Design review of a minibinder against a tRNA-binding domain

The target was the tRNA-binding domain of the phenylalanine–tRNA ligase beta subunit from Thermotoga maritima. Its binding site combined a hydrophobic patch with acidic residues, lysines and arginines.

Target sequence: FNVSGEIITARVIERFDHPASEKLIVCKVDTGKRIYTVITADKTVNEGDYVILALEGATLNNGLKIEPREFKGVISEGMLCSLEELGLEEKSDRVYRFPDPVELGVNVV

Starting 69-residue minibinder: MKKYKSVFDLSKEEMKKLVKKIKKQYKDYDKLSNKERREIIEKLIKERGVENFSFGSAELYLADYDDSN

Predicted starting complex, target first:
Amino acid sequence: FNVSGEIITARVIERFDHPASEKLIVCKVDTGKRIYTVITADKTVNEGDYVILALEGATLNNGLKIEPREFKGVISEGMLCSLEELGLEEKSDRVYRFPDPVELGVNVV
Amino acid sequence: MKKYKSVFDLSKEEMKKLVKKIKKQYKDYDKLSNKERREIIEKLIKERGVENFSFGSAELYLADYDDSN
């Protein structure tokens, strides 16, 4: 289990299509302290969703270390996590969404 | 055969080749189910000696190397 760093609860407050990719969306993600721009390939993510955001310096179970990264011309400041990426499920196809509202900015690891 | 710990260790050139192969071999890939797309990615990365991936992260990174947009 190699998950570490700042991996926190957050809320998607805005989503819009990526200007340069039909496969990507741009999300504005609120952690209670600030709003981050985060790119995801999961088109089912929508405004109002409560999600798990991995921020710069976090290491996910798949070995990915989170850094600000440009995807088709837009910088993503973090990653919206699936349970697979957190090592909580063997396979998970989508960004995890809490079934009910949760407190923002709470570390989940 | 080269071994990679994760799909994210593939070079830019190798990622572009993977995207091209997906587009050639799998008509309407983007319209397939998540399960079908995962199976395709798993097959292709195992052929390249990749040990680890997660579906959401893999799809995000593959989209960055897709020249069709």
């Amino acid at each position: 289990f190699n998950v570490s760093g700042e991996i926190i609860t957050a809320r998607v407050i805005e989503r819009f299509d990526h200007p340069a990719s039909e496969k990507l969306i741009v999300c504005k993600v609120d952690t209670g302290k600030r709003i981050y721009t985060v790119i995801t390939a999961d088109k089912t993510v929508n405004e109002g969703d409560y999600v798990i955001l991995a921020l710069e310096g976090a290491t996910l179970n798949n070995g990915l270390k989170i850094e600000p990264r440009e995807f088709k011309g837009v910088i993503s400041e973090g990653m919206l996590c699936s349970l697979e990426e957190l090592g909580l499920e063997e396979k998970s196809d989508r960004v995890y969404r809490f079934p009910d509202p949760v407190e923002l900015g709470v570390n989940v690891v | 055969m080269k071994k990679y710990k994760s799909v994210f260790d593939l070079s830019k050139e190798e990622m572009k080749k993977l995207v091209k192969k997906i587009k050639k071999q799998y008509k309407d890939y983007d319209k397939l189910s998540n399960k079908e797309r995962r199976e395709i990615i798993e097959k292709l990365i195992k052929e390249r000696g990749v040990e680890n991936f997660s579906f959401g992260s893999a799809e995000l990174y593959l989209a960055d190397y897709d020249d069709s947009n």

All structures and outcomes were computed from models of the interface, and none was measured.

The first candidate changed binder Asp64 to Glu and Asp67 to Met. Predicted affinity fell below that of the starting design. In the binder's third helix, Glu64 still touched target Phe71 but lacked aspartate's salt bridge to target Arg69, suggesting that side-chain length mattered as well as charge. Met67, in the following loop, found no lasting contact. The two effects were not separated.

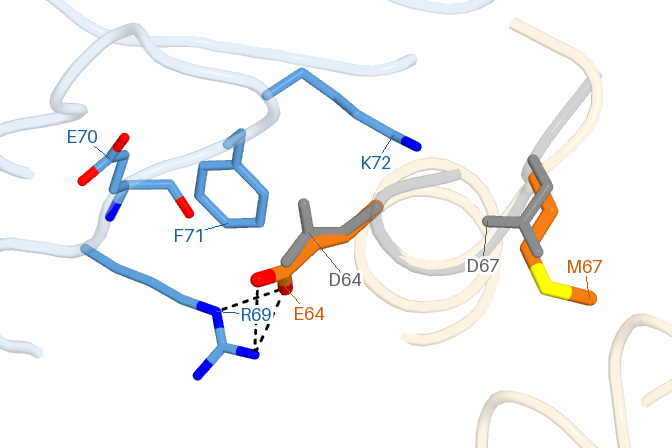
Asp64 to Glu and Asp67 to Met near target Arg69, Phe71 and Lys72, with old side chains gray, new ones orange and target residues blue. Throughout, dashed lines are the polar contacts of just the one model drawn; the text follows the consensus of the predictions, so the two can differ.

Changing binder Gly56 to Gln, in the third helix, was favorable for predicted binding. Glycine had only grazed target Glu85, whereas glutamine hydrogen-bonded to target Thr40 and rested against Val95. A long polar side chain apparently reached surface that glycine left unused. This became the working design.

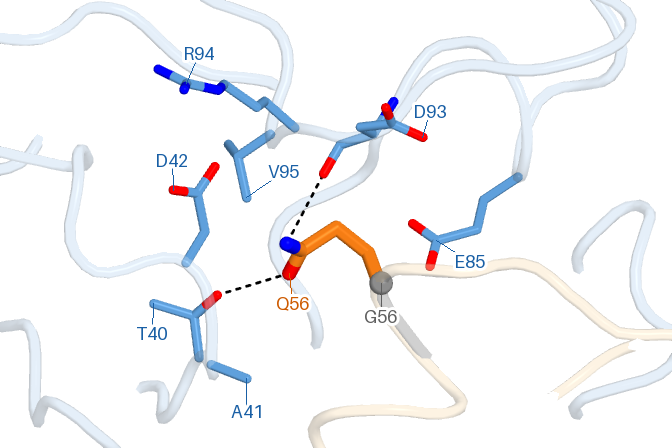
Gly56 to Gln among target Thr40, Asp42, Glu85 and Val95.

With binder Asp64 changed to Lys, binding was expected to decrease relative to the working design, so aspartate stayed. Lysine reached the backbone of target Glu70 but gave up the salt bridge to target Arg69. Binder Tyr61 also lost target Phe71, and binder Tyr65 its hydrogen bond to Arg69. These losses probably outweighed the gains.

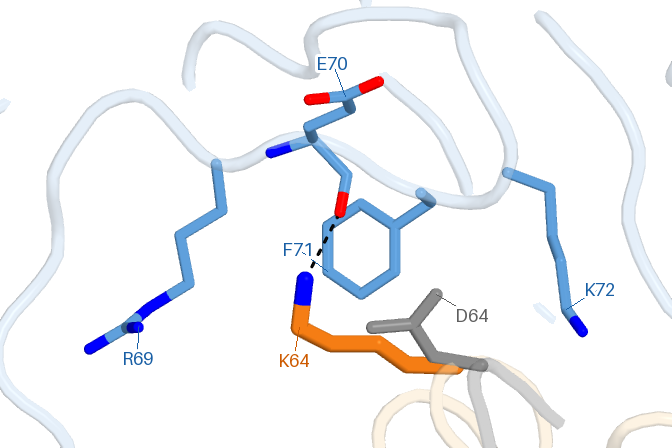
Asp64 to Lys beside target Arg69, Glu70 and Phe71.

The next candidate changed binder Val7 to Ile, Glu14 to Asp and Ser54 to Ala. Recognition of the target was predicted to improve. Positions 7 and 14 had no stable target contact before or after. Ala54, just ahead of the third helix, shed serine's hydrogen bonds but stayed against target Asn62, Glu84 and Glu85, while binder Asn34 and Gln56 gained hydrogen bonds to the target backbone. All three substitutions were carried forward, though none could be credited alone.

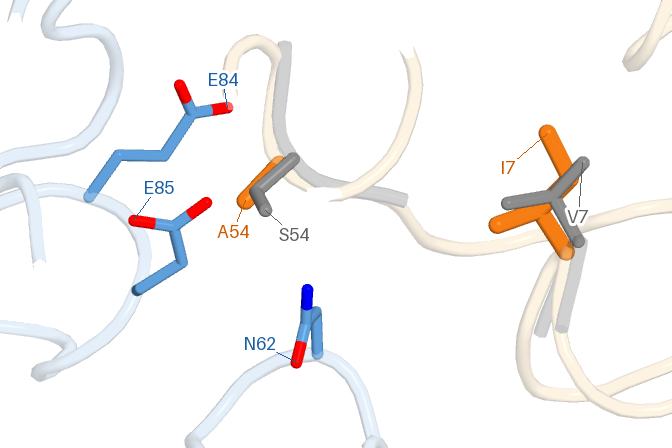
Ser54 to Ala and Val7 to Ile, with target Asn62, Glu84 and Glu85.

Binder Tyr61 to Ala was then paired with Asp64 to Lys. Modelled affinity improved over the working design, and both were kept. Alanine gave up tyrosine's contacts with target Leu64, Arg69 and Phe71, and binder Phe8 picked up the latter two. Binder Lys64 traded the Arg69 salt bridge for a hydrogen bond to the backbone of target Glu70. Since lysine alone had fared worse in an earlier background, its effect seemed to depend on its surroundings.

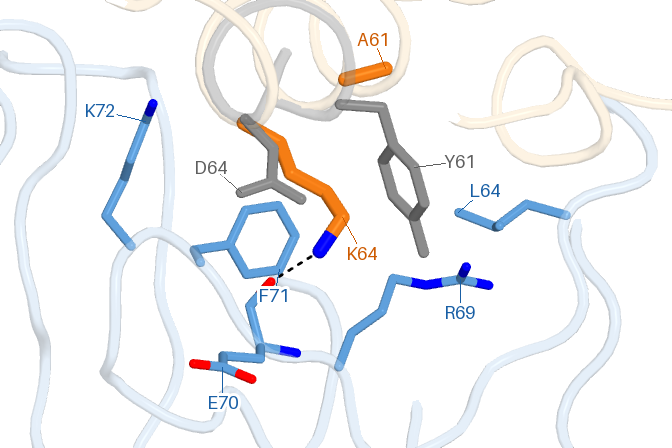
Tyr61 to Ala and Asp64 to Lys near target Leu64, Arg69, Glu70 and Phe71.

Binder Ser57 to Gly was computed to be unfavorable for binding and was dropped. The backbone hydrogen bond to target Glu85 survived, but the hydroxyl's bonds to target Asn62 and Glu85 disappeared. That was the likely cost, and glycine may also have loosened the third helix.

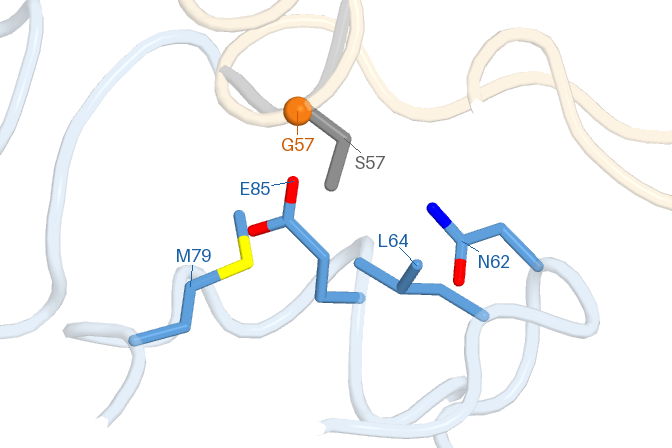
Ser57 to Gly near target Asn62, Met79 and Glu85.

When binder Ser6 to Asn, Ser57 to Gly and Tyr65 to Phe were combined, binding was expected to decrease sharply. The binder could not be placed reliably, leaving its new contacts unknown. Previously, Ser6 had touched target Leu64 and Tyr65 had brushed target Lys72. Losing the Ser57 hydroxyl probably contributed, but did not explain so large a drop.

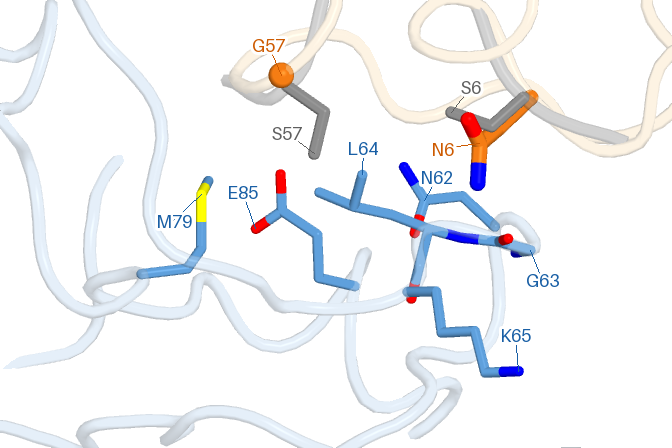
Ser57 to Gly and Ser6 to Asn, overlaid on the earlier pose, with target Asn62, Leu64 and Glu85.

With binder Ser6 changed to Asn and Ala61 to Tyr, predicted recognition continued essentially unaltered, and neither was adopted. Asn6 hydrogen-bonded to the backbone of target Asn62 and Gly63. The restored tyrosine found no steady partner, while binder Phe8 lost target Phe71 and binder Leu60 lost target Met79.

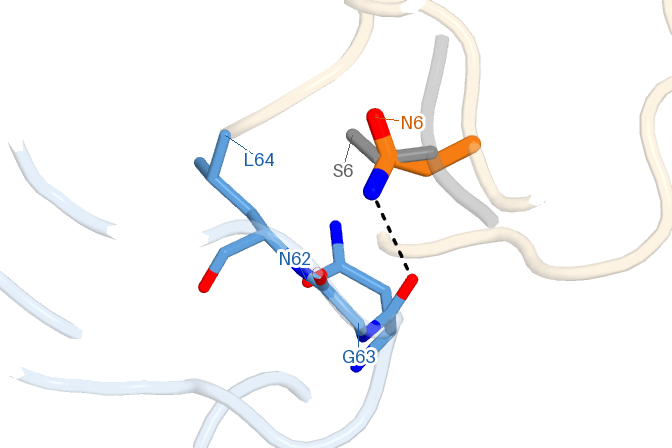
Ser6 to Asn beside target Asn62, Gly63 and Leu64.

Binder Ser6 to Asn alone roughly retained the working design's predicted affinity. From the binder's opening loop, it made the same new hydrogen bonds, which perhaps only replaced bonds to water. Comparison with the preceding candidate suggested that alanine and tyrosine were about equivalent at position 61 here. Serine stayed.

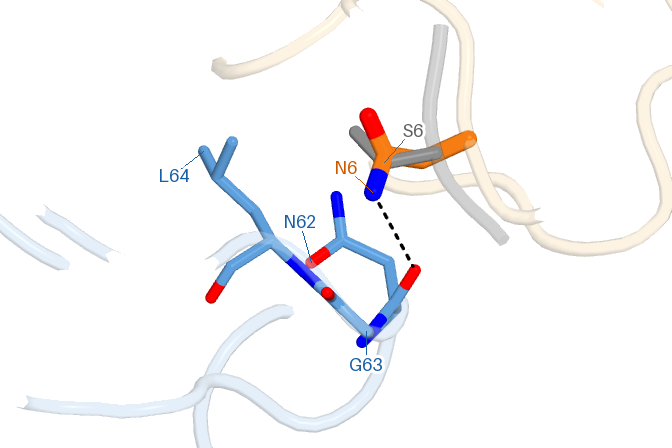
Ser6 to Asn with target Asn62, Gly63 and Leu64.

Binder Tyr65 to Phe was about neutral for modelled binding and was not kept. At the end of the third helix, either ring only skimmed target Lys72, so the hydroxyl appeared dispensable in this design.

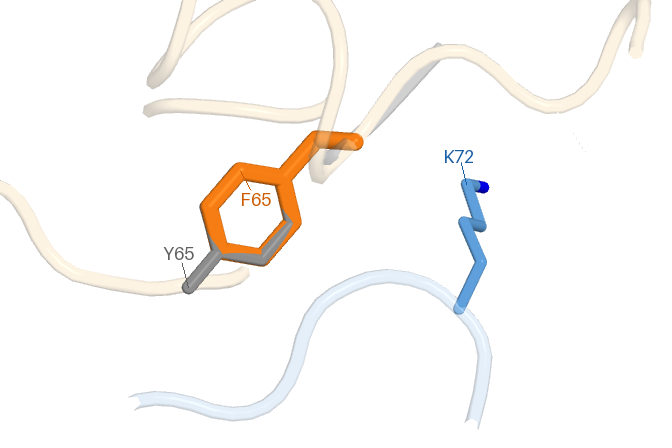
Tyr65 to Phe near target Lys72.

Once binder Ala54 was changed to Leu, binding was expected to fall far below that of the working design. No dependable pose emerged. Alanine had sat against target Asn62, Glu84 and Glu85, a polar corner that probably had no room for a bulky hydrophobic group.

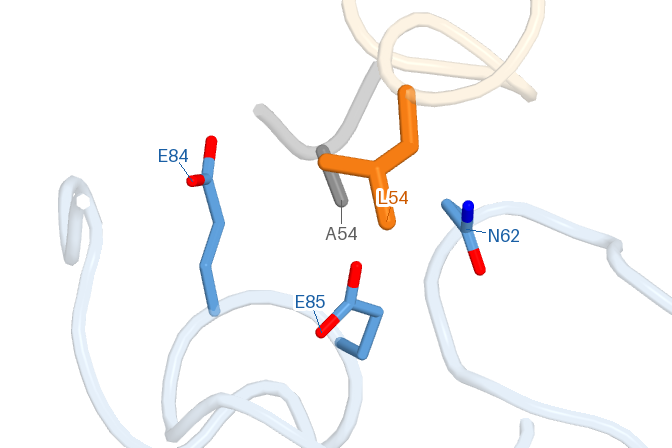
Ala54 to Leu, overlaid on the earlier pose, with target Asn62, Glu84 and Glu85.

Another candidate changed binder Leu60 to Lys, Ala63 to Lys and Tyr65 to Asn. Predicted recognition deteriorated greatly, and the binder's placement became uncertain. Leu60 had covered target Ile39, Thr40, Phe71 and Met79, and Ala63 had met target Leu24. Putting charges against this largely nonpolar surface was a plausible cause, though no substitution was isolated.

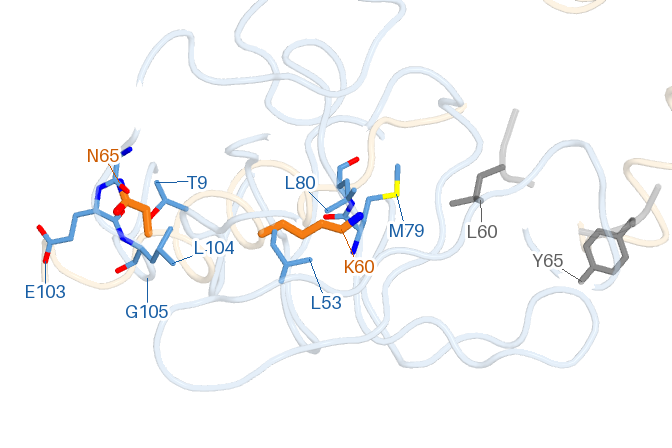
Leu60 to Lys and Tyr65 to Asn, overlaid on the earlier pose, with target residues including Met79 and Leu80.

Binder Phe8 to Gln, Asp30 to Pro and Asp66 to Leu came together next. Computed affinity was greatly diminished, with no trustworthy pose. These loop changes removed the ring lying against target Leu64, Arg69 and Phe71, along with the carboxylates paired with target Lys23. Any of these losses could have mattered.

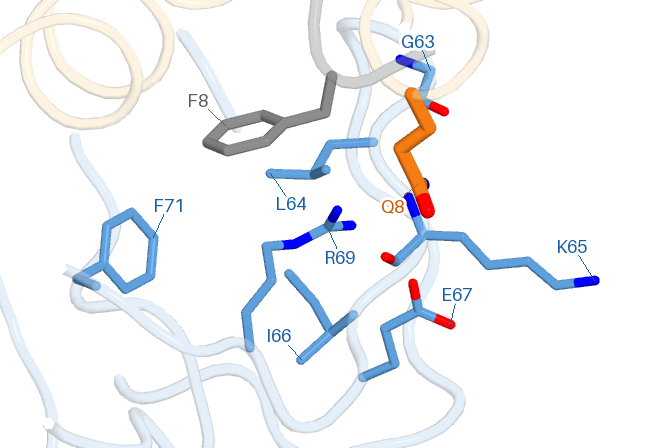
Phe8 to Gln, overlaid on the earlier pose, with target Leu64, Arg69 and Phe71.

Binder Phe8 to Asn on its own was strongly unfavorable for predicted binding. The complex again could not be modelled with confidence. A small amide presumably could not replace the ring against target Leu64, Arg69 and Phe71, which also fitted the result with glutamine.

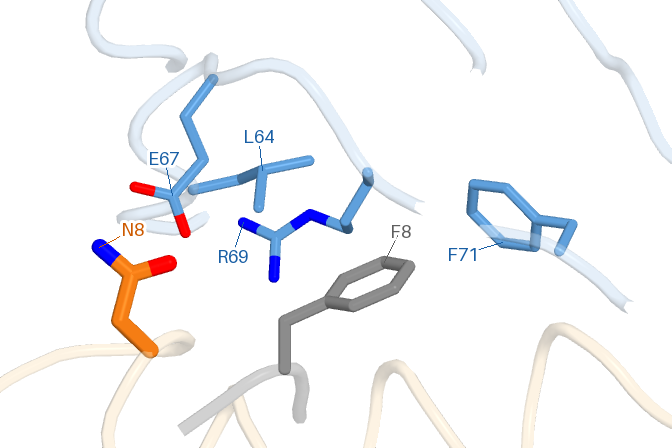
Phe8 to Asn, overlaid on the earlier pose, with target Leu64, Arg69 and Phe71.

With binder Ser6 to Asn and Tyr65 to Phe together, binding was expected to stay about level, and the working design stood. Asn6 again bonded to the target backbone, Phe65 remained peripheral, and binder Leu60 lost target Met79. Tolerance of this pair implicated Ser57 to Gly in the steep decline when all three were combined.

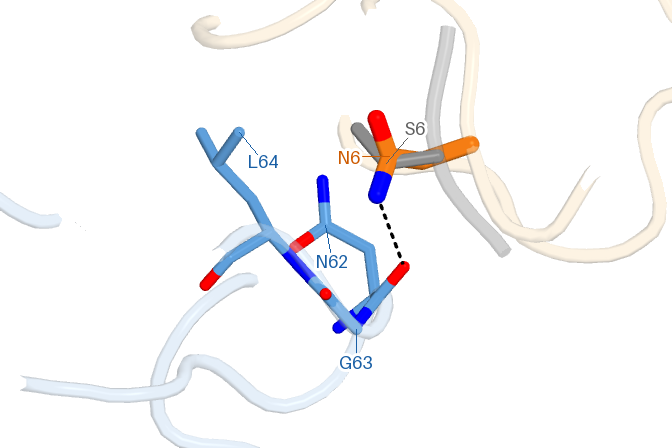
Ser6 to Asn next to target Asn62, Gly63 and Leu64.

When binder Ala54 was changed to Ile and Leu60 to Met, recognition was predicted to deteriorate severely. No reliable contacts could be assigned. Isoleucine may have crowded target Asn62, Glu84 and Glu85, as proposed for leucine, while methionine's effect on the hydrophobic patch remained unresolved.

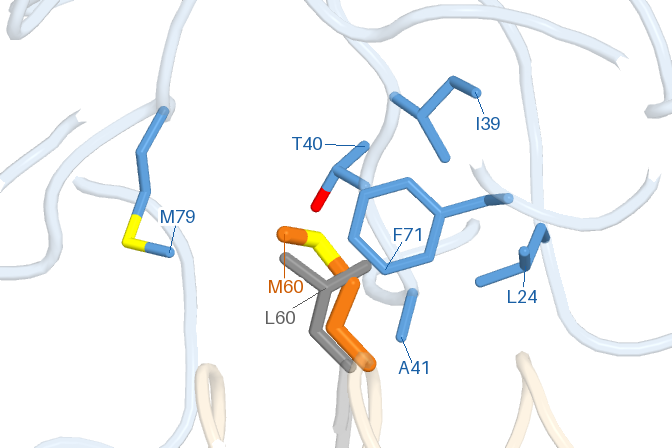
Leu60 to Met with target Ile39, Thr40, Phe71 and Met79.

A further candidate changed binder Ala54 to Lys, Gln56 to Lys and Asn69 to Tyr. Modelled affinity dropped steeply, and the pose was uncertain. Lysine brought bulk to position 54 and replaced a glutamine that by then hydrogen-bonded to the backbone of target Asp42 and Asp93. Either seemed a likelier cause than the change at the binder's terminal Asn69, which had scarcely met target Glu22 and Lys23.

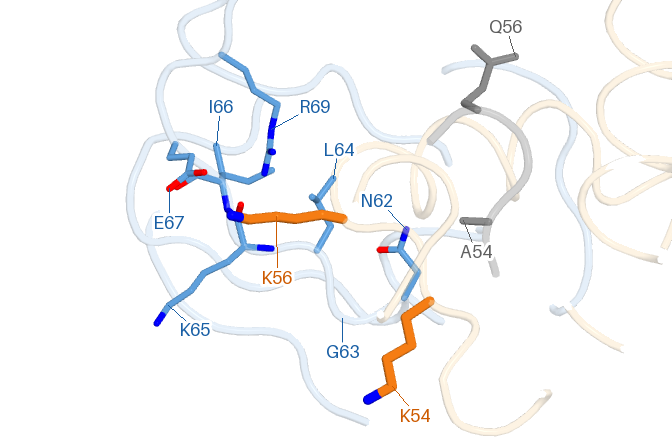
Gln56 to Lys and Ala54 to Lys, overlaid on the earlier pose, with target Asn62, Leu64 and Arg69.

Combining binder Ser6 to Thr, Ala54 to Ser and Gln56 to Pro was highly unfavorable for predicted binding. Thr6 added contact with target Gly63, and Ser54 hydrogen-bonded to target Glu85. Pro56 touched Glu85 but lost glutamine's bonds to target Asp42 and Asp93, and binder Phe55 lost its backbone hydrogen bond to target Glu84. Proline may have distorted the start of the helix, though it was not tested alone.

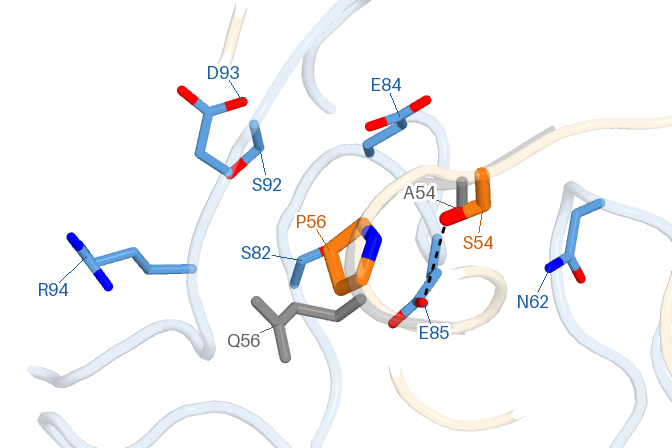
Gln56 to Pro and Ala54 to Ser near target Asn62, Glu84, Glu85 and Asp93.

The best design overall carried Val7 to Ile, Glu14 to Asp, Ser54 to Ala, Gly56 to Gln, Tyr61 to Ala and Asp64 to Lys. It was predicted to bind far better than the starting design, with a confidently modelled interface.

Final sequence: MKKYKSIFDLSKEDMKKLVKKIKKQYKDYDKLSNKERREIIEKLIKERGVENFAFQSAELALAKYDDSN

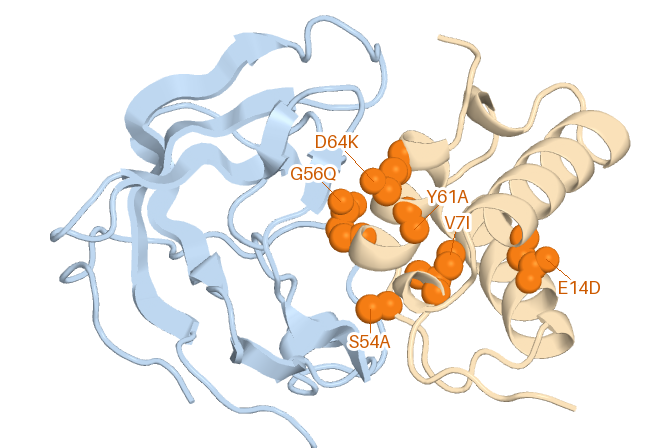
The final complex, with the target pale blue, the binder pale orange and side chains that differ from the start as orange spheres.

The predictions favored an aromatic ring at binder position 8, against target Leu64, Arg69 and Phe71, and a small residue such as alanine at 54. They also favored glutamine at 56, reaching the target backbone, and serine at 57, bonding to target Asn62 and Glu85. Binder Leu60 and Ala63 covered nonpolar surface, while binder Asp30 and Asp66 paired with target Lys23, and binder Arg38 with target Glu84 and Asp93, although none of these was tested singly. Lysine at binder position 64 depended on context, and positions 6, 61 and 65 allowed some variation. The models argued against bulk at 54, a polar residue at 8 and glycine at 57, and, less directly, against lysine or proline at 56 and charges at 60 and 63.